# Interface mutations in a minibinder against methylamine utilization protein

The target was methylamine utilization protein from Sphaerotilaceae.

Target sequence: MLATLAVLSAPLVHAAVWTVQVRDAGGAPVPDAVVAVELKGQPSKAAAGTAATMGQRDRQFQPQLLIVQTGTAVNFPNFDTVRHHVYSFSPTKRFELKLYAGTPVEPVVFDKAGVAQLGCNIHDRMSAHIVVVDTPLFGRADAQGEVRLDLPPGDHRVRLWAPRLGNAAPTAQPLTVAAGAPGVLKVELRD

Starting minibinder sequence: QTFKELLKNFSEEEREELFEEIMEFLFELVEIEDKEEQKKLIEKNFPPKYQKKFKKLVEKKPPSNWSGKDLEKFWEIYAEYEDDNR

A model of the two together, with the target as the first chain:
Amino acid sequence: MLATLAVLSAPLVHAAVWTVQVRDAGGAPVPDAVVAVELKGQPSKAAAGTAATMGQRDRQFQPQLLIVQTGTAVNFPNFDTVRHHVYSFSPTKRFELKLYAGTPVEPVVFDKAGVAQLGCNIHDRMSAHIVVVDTPLFGRADAQGEVRLDLPPGDHRVRLWAPRLGNAAPTAQPLTVAAGAPGVLKVELRD
Amino acid sequence: QTFKELLKNFSEEEREELFEEIMEFLFELVEIEDKEEQKKLIEKNFPPKYQKKFKKLVEKKPPSNWSGKDLEKFWEIYAEYEDDNR
């Protein structure tokens, strides 16, 4: 008499690449929307030593929109021949890098989730955003308001933000991802 | 009247000093969350003519939420005050 050992295995939950479409209340695409997805049991902050760069070239921030996880150190190299200034009055991170050339000795660490609205020189219309997330998945929507994210099936929460919202905190809403073939998930940016 | 027009009255060195003063005041102002305390800081630092202009900006929107347009208006008032008092 052979005893059958029943091995209880959970179904393999496989993440797949979904297209998240961000629309406003009128149904128009929202370019440069930030999509951040809460996933249970995954890291929500940057690994130790994580760094990012927001440079200044041709009197513009490059990139003008940067998404980082909490704990990320951001460098602000000045690639122009003129000195630049970097400042933020946003509650997430208030700081000033006084007039400098080249790369400042120390990066700025973004420890608090939220949105930093940055400026440079008061005579230029230079502005940028650093969106600081405490979620494991995130992305920026393209010109069609679309972002591809590697999402497991399940009931998640998604946070949305876009540049027109300034330093307002991203808003959360449910996001249900079905098992099976990936497709399109529509989400609405709410002011 | 405009910020650009006002800045023509300042040398390059004076503009740098003006910017430093503006930023120092702004950082102090945004650290204050209470609107009435913000108004007290304005009263301490400016004569009545300019107090009303600054208070109107603070009343309309918290300084931590000011956009580029709001900041430009703040800078115009500050530069006008400095130009008038030198």
């Amino acid at each position: 008499m052979l005893a059958t050992l029943a091995v209880l295995s959970a179904p393999l939950v496989h993440a797949a690449v979904w297209t998240v479409q961000v629309r406003d209340a009128g149904g128009a695409p929202v370019p440069d929307a930030v999509v951040a997805v809460e996933l249970k049991g995954q890291p929500s902050k940057a690994a130790a030593g994580t760094a990012a760069t927001m440079g200044q070239r041709d009197r513009q921030f490059q990139p003008q929109l940067l998404i980082v996880q909490t704990g990320t150190a951001v460098n602000f190299p000045n690639f122009d021949t003129v000195r630049h200034h970097v400042y933020s009055f946003s509650p997430t991170k208030r700081f000033e890098l006084k007039l400098y050339a080249g790369t400042p000795v120390e990066p700025v660490v973004f420890d608090k989730a939220g949105v930093a609205q940055l400026g440079c020189n008061i005579h230029d219309r230079m502005s940028a955003h650093i969106v600081v997330v405490d979620t494991p998945l995130f992305g920026r929507a393209d010109a069609q308001g679309e972002v591809r994210l590697d999402l497991p099936p399940g009931d998640h929460r998604v946070r949305l933000w876009a540049p027109r919202l300034g330093n307002a905190a991203p808003t959360a809403q449910p996001l249900t991802v079905a098992a099976g073939a990936p497709g399109v998930l529509k989400v609405e940016l709410r002011d | 009247q405009t910020f650009k027009e006002l800045l023509k009255n300042f040398s390059e060195e004076e503009r740098e000093e003006l910017f430093e003063e503006i930023m120092e005041f702004l950082f102090e102002l945004v650290e204050i969350e209470d609107k009435e305390e913000q108004k007290k800081l304005i009263e301490k630092n400016f004569p009545p003519k300019y107090q009303k202009k600054f208070k109107k900006l603070v009343e309309k929107k918290p300084p931590s939420n000011w956009s580029g347009k709001d900041l430009e208006k703040f800078w115009e008032i500050y530069a006008e005050y400095e130009d008038d008092n030198r």

All structures and binding outcomes described here were computed, and none was measured.

## 1. V30Q + N65L

V30Q + N65L ranked far lower than the starting design. Val30, in binder helix 2, had lain against target Phe89 and Arg94, with a backbone hydrogen bond to the latter, while loop residue Asn65 only grazed target Asn167. The variant could not be placed reliably on the target. A polar amide may have suited Phe89 poorly, but the two mutations were not separated.

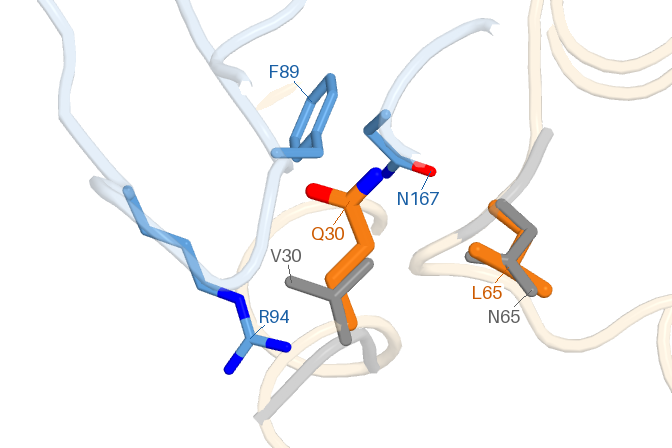
V30Q + N65L overlaid on the starting pose, with old side chains gray, new ones orange, and target Phe89, Arg94 and Asn167 blue. The close-ups each come from a single predicted structure, whose polar contacts are dashed; the description keeps to bonds found in a majority of the models.

## 2. M23N + W75L

Predicted affinity was much lower with M23N + W75L. Binder Met23 had rested on target Tyr87 and Phe89, and Trp75, in helix 5, on target Ile122. Both replacements offered less nonpolar surface, which may explain why no dependable binding mode emerged.

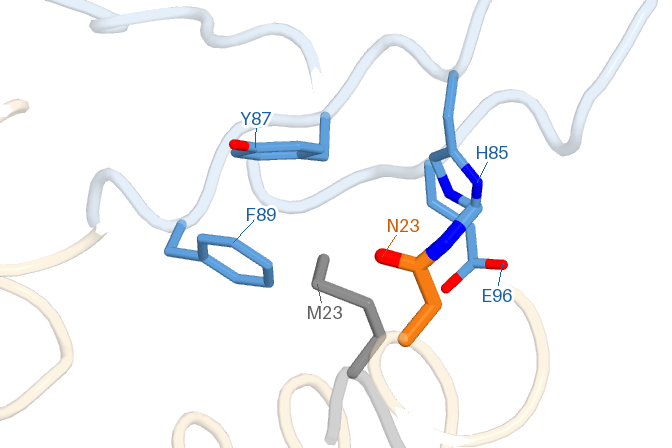
M23N among target His85, Tyr87, Phe89 and Glu96.

## 3. F27K

F27K was predicted to bind far worse. From helix 2, binder Phe27 had contacted target Phe89, Phe95 and Glu96, whereas the lysine variant's placement was uncertain. A positive charge near Glu96 apparently could not make up for the lost aromatic packing.

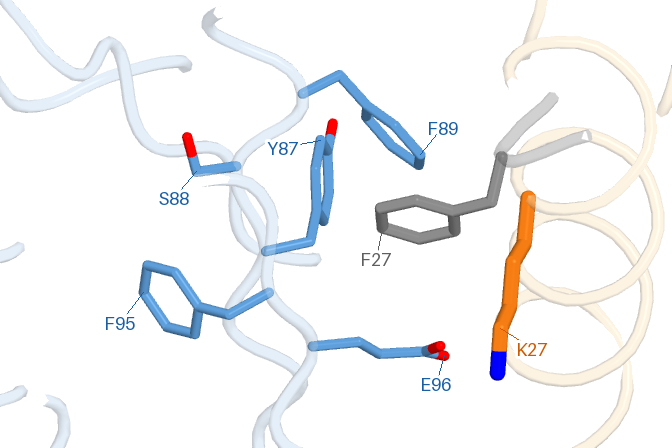
F27K beside target Tyr87, Ser88, Phe89, Phe95 and Glu96.

## 4. F19W + F27V

With F19W + F27V, the modelled interface deteriorated sharply. Binder Phe19, also in helix 2, had sat against target His85 and Ile122. No convincing complex was obtained, and either crowding by the larger indole or loss of the ring at position 27 could have been responsible.

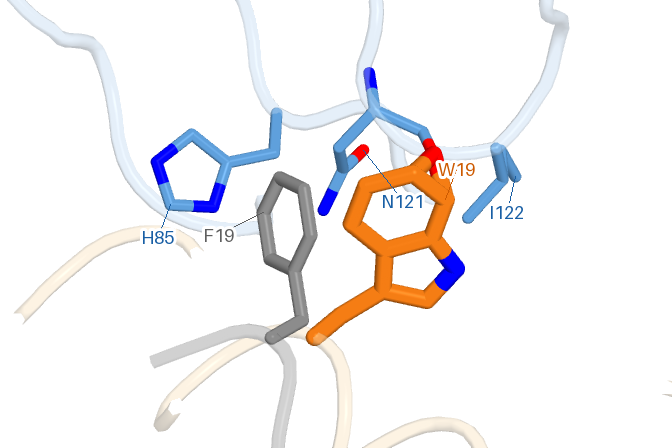
F19W near target His85, Asn121 and Ile122.

## 5. M23Y + F27Y

M23Y + F27Y was expected to be a much weaker binder. Both original side chains had touched target Phe89, and the variant had no well-defined position. The shared patch may have lacked room for the added bulk, or partners for the hydroxyl groups.

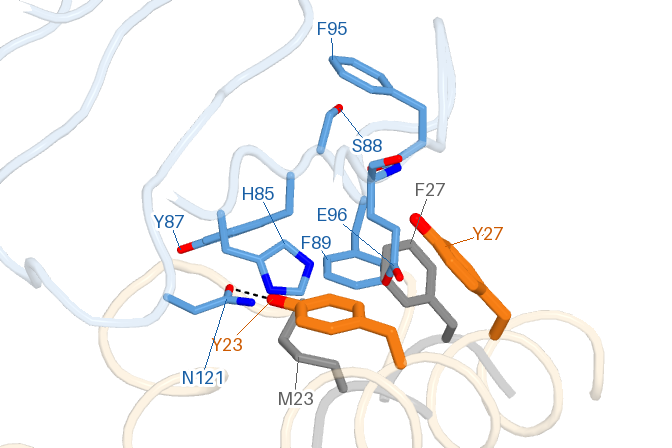
M23Y + F27Y facing target His85, Tyr87, Phe89, Phe95 and Glu96.

## 6. F19T

F19T ranked lower than the starting design, and its binding mode was unresolved. Threonine, being short and polar, probably could not cover target His85 and Ile122 as the phenyl ring had.

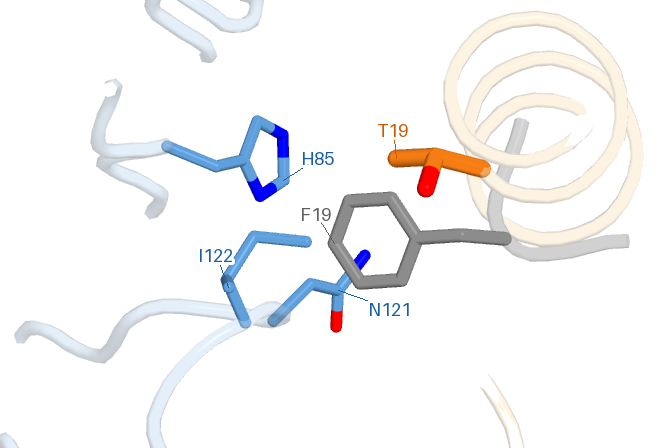
F19T with target His85, Asn121 and Ile122.

## 7. F19A + F27L

Predicted affinity fell steeply for F19A + F27L. Helix 2 lost both the ring at target His85 and the ring at target Phe89 and Phe95, and the new contacts could not be established. Nonpolar character alone seemed insufficient for this pair of positions.

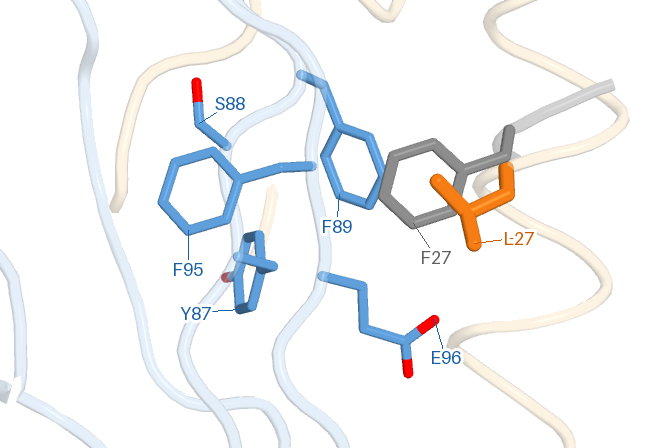
F27L next to target Tyr87, Phe89, Phe95 and Glu96.

## 8. L26R

The modelled interface deteriorated severely with L26R. Binder Leu26 had been one of several helix 2 residues surrounding target Phe89. Arginine left no trustworthy complex, plausibly because shielding its charge from water in that nonpolar cluster was costly.

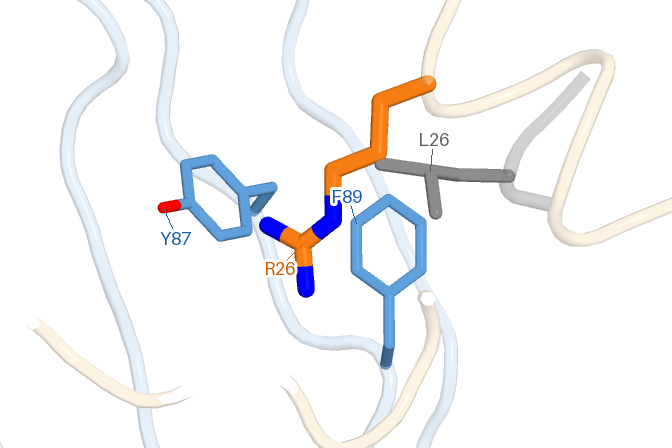
L26R near target Tyr87 and Phe89.

## 9. V30D

V30D ranked far lower. Valine's contacts with target Phe89 and Arg94 gave way to an uncertain pose. Although aspartate can pair with arginine, this result and the earlier glutamine variant suggested that binder position 30 needed nonpolar packing.

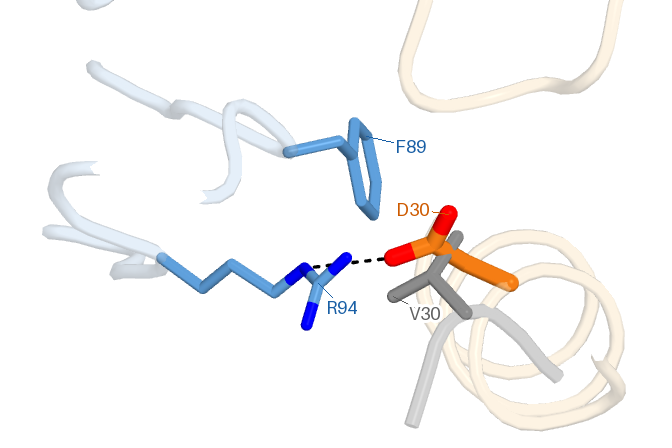
V30D alongside target Phe89 and Arg94.

## 10. F3A + L26Y

F3A + L26Y was predicted to bind much worse, so the starting design remained the current lead. Phe3, in binder helix 1, had touched target Ile122, and Leu26 had touched target Phe89. Without a reliable complex or the matching single mutations, lost packing at position 3 could not be distinguished from a poor fit at position 26.

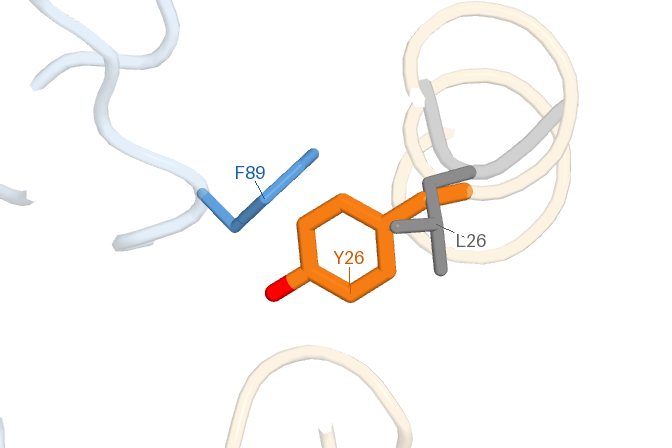
L26Y superimposed on the starting pose beside target Phe89.

## 11. G68V + L71I

G68V + L71I ranked higher and became the current lead. In binder helix 5, Gly68 had made no consistent contact, whereas Val68 met target Gln117 and Ser127. Ile71 kept leucine's contact with target Phe89 and added Tyr87. Meanwhile, binder Phe3, Phe19 and Trp75 lost their packing against target Ile122. Broader coverage of the target's strands presumably outweighed that loss, though neither mutation could be credited alone.

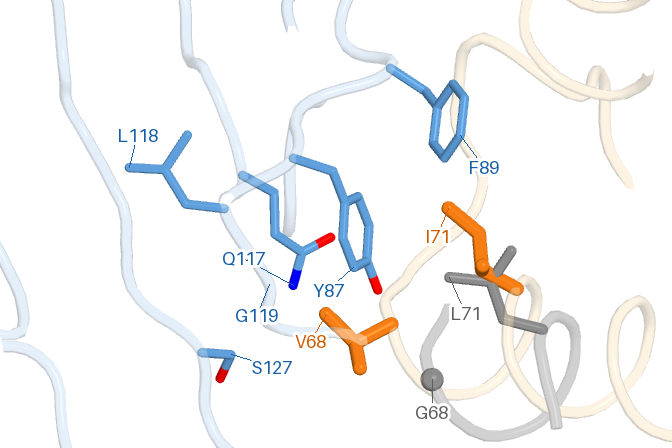
G68V + L71I against target Tyr87, Phe89, Gln117 and Ser127.

## 12. N65M

The modelled interface improved when N65M was added to the current lead, and the mutation was carried forward. Asparagine had only brushed target Asn167, while methionine settled against both Asn167 and Ala168. Its longer, flexible, nonpolar side chain probably reached that surface more easily.

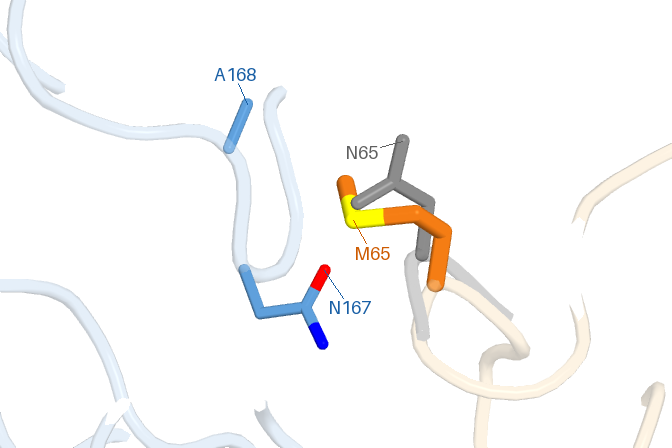
N65M with target Asn167 and Ala168.

## 13. M65E

M65E had lower predicted affinity than the current lead, and methionine was retained. Glutamate lost the contact with target Ala168 and scarcely reached Asn167. Because the two side chains are similar in length, the advantage of Met65 seemed to depend on its nonpolar character.

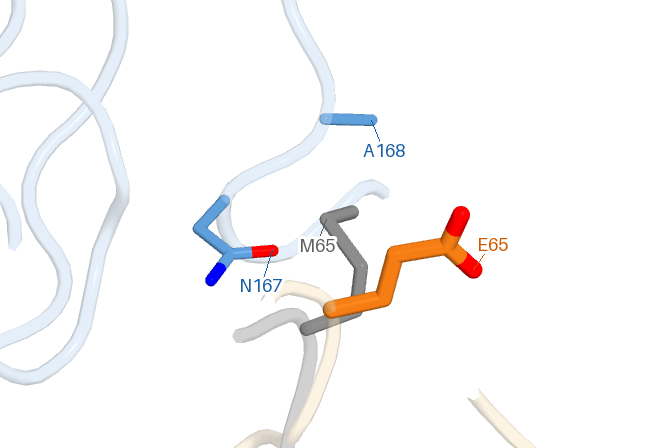
M65E beside target Asn167 and Ala168.

## 14. F27K + I71K

F27K + I71K was expected to be a far weaker binder and was set aside. In the current lead, Phe27 contacted target Phe89, Arg94, Phe95 and Glu96, and Ile71 contacted target Tyr87 and Phe89. The variant had no credible placement. F27K alone had already been very damaging in the starting design, so the contribution of I71K remained unknown.

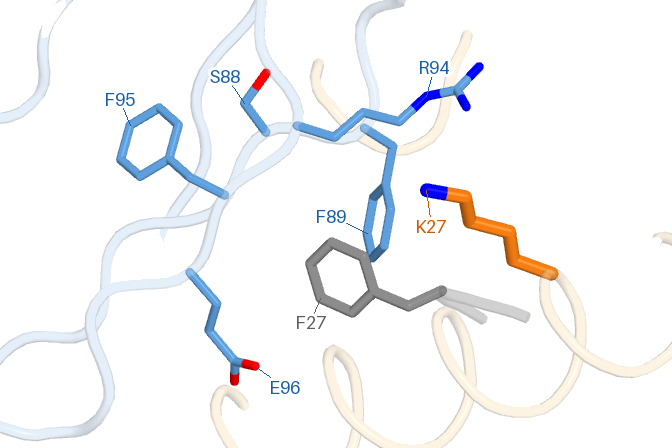
F27K laid onto the current lead's pose, near target Phe89, Arg94, Phe95 and Glu96.

## 15. F27Y

F27Y ranked far lower than the current lead and was not kept. Tyrosine still touched target Phe89 and Arg94, but no longer Phe95 or Glu96. Binder Met65 also lost target Ala168, and a new salt bridge from binder Glu20 to target Lys98 did not compensate. The site appeared to fit phenylalanine so closely that even an added hydroxyl disturbed it.

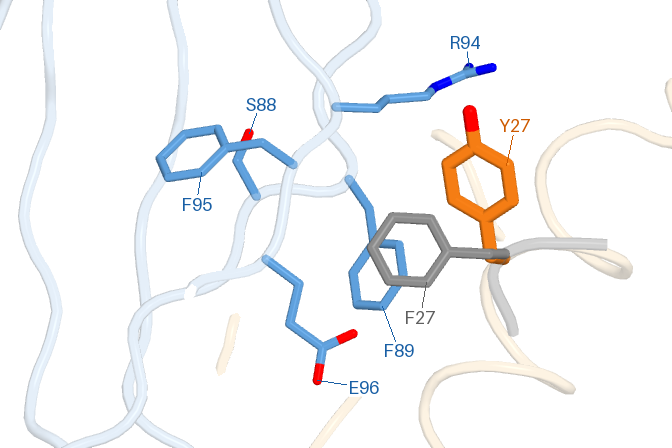
F27Y among target Ser88, Phe89, Arg94, Phe95 and Glu96.

## 16. S64Y + W66F

S64Y + W66F was predicted to bind better and became the current lead. In the binder loop, Tyr64 stayed against target Pro91 but lacked the backbone hydrogen bond that Ser64 had made to target Asn167. Trp66 had hardly reached target Gln117, whereas Phe66 joined the cluster around target Phe89.

Elsewhere, binder Phe3 and Leu7 gained contact with target His123, and binder Phe19 with target Tyr87. Binder Met23 and Met65 lost target Glu96 and Asn167, respectively, and Val30 lost its backbone hydrogen bond to target Arg94. Added packing against target rings may have outweighed these losses, but each mutation's share was unresolved.

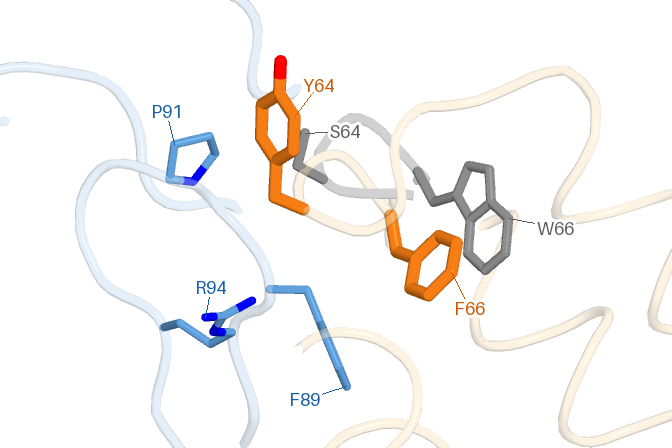
S64Y + W66F near target Phe89, Pro91 and Arg94.

## 17. E16R

Predicted affinity was far lower with E16R, leaving the current lead unchanged. Glu16, in binder helix 2, had formed a salt bridge with target Arg83. Arginine kept the contact with target Leu99 but put two positive charges close together, the likely cause of the decline. Binder Leu7, Glu20 and Met23 also lost target His123, Leu99 and His85, respectively. New contacts from binder Met65 to target Asn167 and from Val68 to target Gly119 did not offset this.

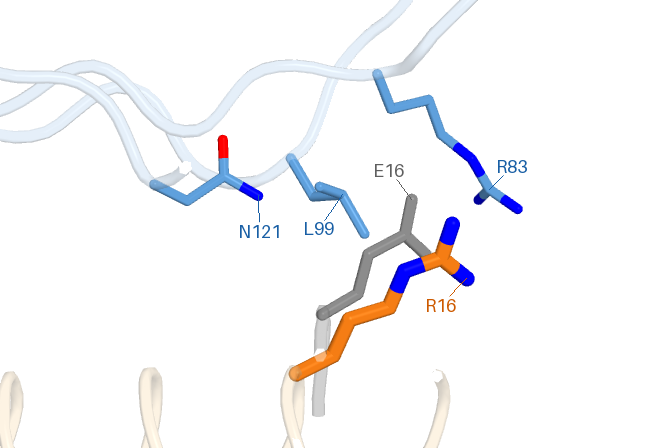
E16R facing target Arg83, Leu99 and Asn121.

## The final design and what the predictions favored

The best design was variant 16, which carried S64Y + N65M + W66F + G68V + L71I. It ranked far higher than the starting design, and its interface was modelled with confidence.

Final sequence: QTFKELLKNFSEEEREELFEEIMEFLFELVEIEDKEEQKKLIEKNFPPKYQKKFKKLVEKKPPYMFSVKDIEKFWEIYAEYEDDNR

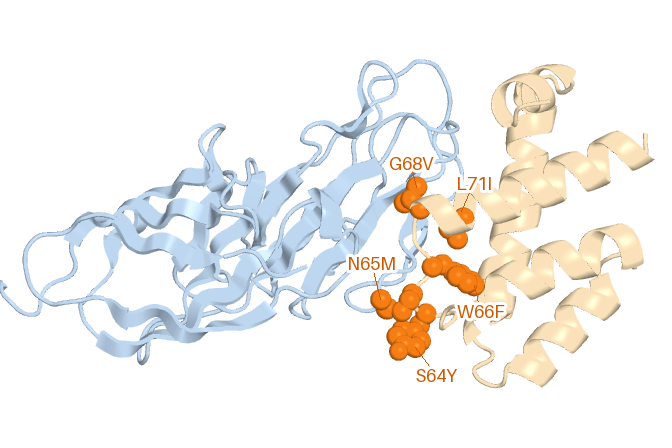
The final complex, with the target pale blue, the binder pale orange and side chains that differ from the start as orange spheres.

The predictions favored a nonpolar enclosure around target Phe89 and neighboring Tyr87. Binder helix 2 carried much of it through Phe19, Met23, Leu26, Phe27 and Val30. Single mutations supported an aromatic ring at position 19, aliphatic side chains at 26 and 30, and phenylalanine over even tyrosine at 27. Met23 was changed only in pairs, so its role was less certain. Acidic residues flanked this stretch, with binder Glu16 pairing with target Arg83 and binder Glu31, which was never mutated, with target Arg94.

Predicted gains came from extending the packing in the binder loop and helix 5. The favored residues were nonpolar Met65, aromatic Tyr64 with Phe66, and branched Val68 with Ile71. In the final model, Tyr64 and Met65 both lay on target Pro91, while binder Phe3, Leu7, Glu72 and Trp75 gathered around target His123, with Glu72 supplying a hydrogen bond.

The predictions argued against shrinking the helix 2 rings, bringing charged or polar groups into the cluster around target Phe89, or placing a positive charge opposite target Arg83. They favored keeping the binding face of helix 2 intact and adding nonpolar contact beside it.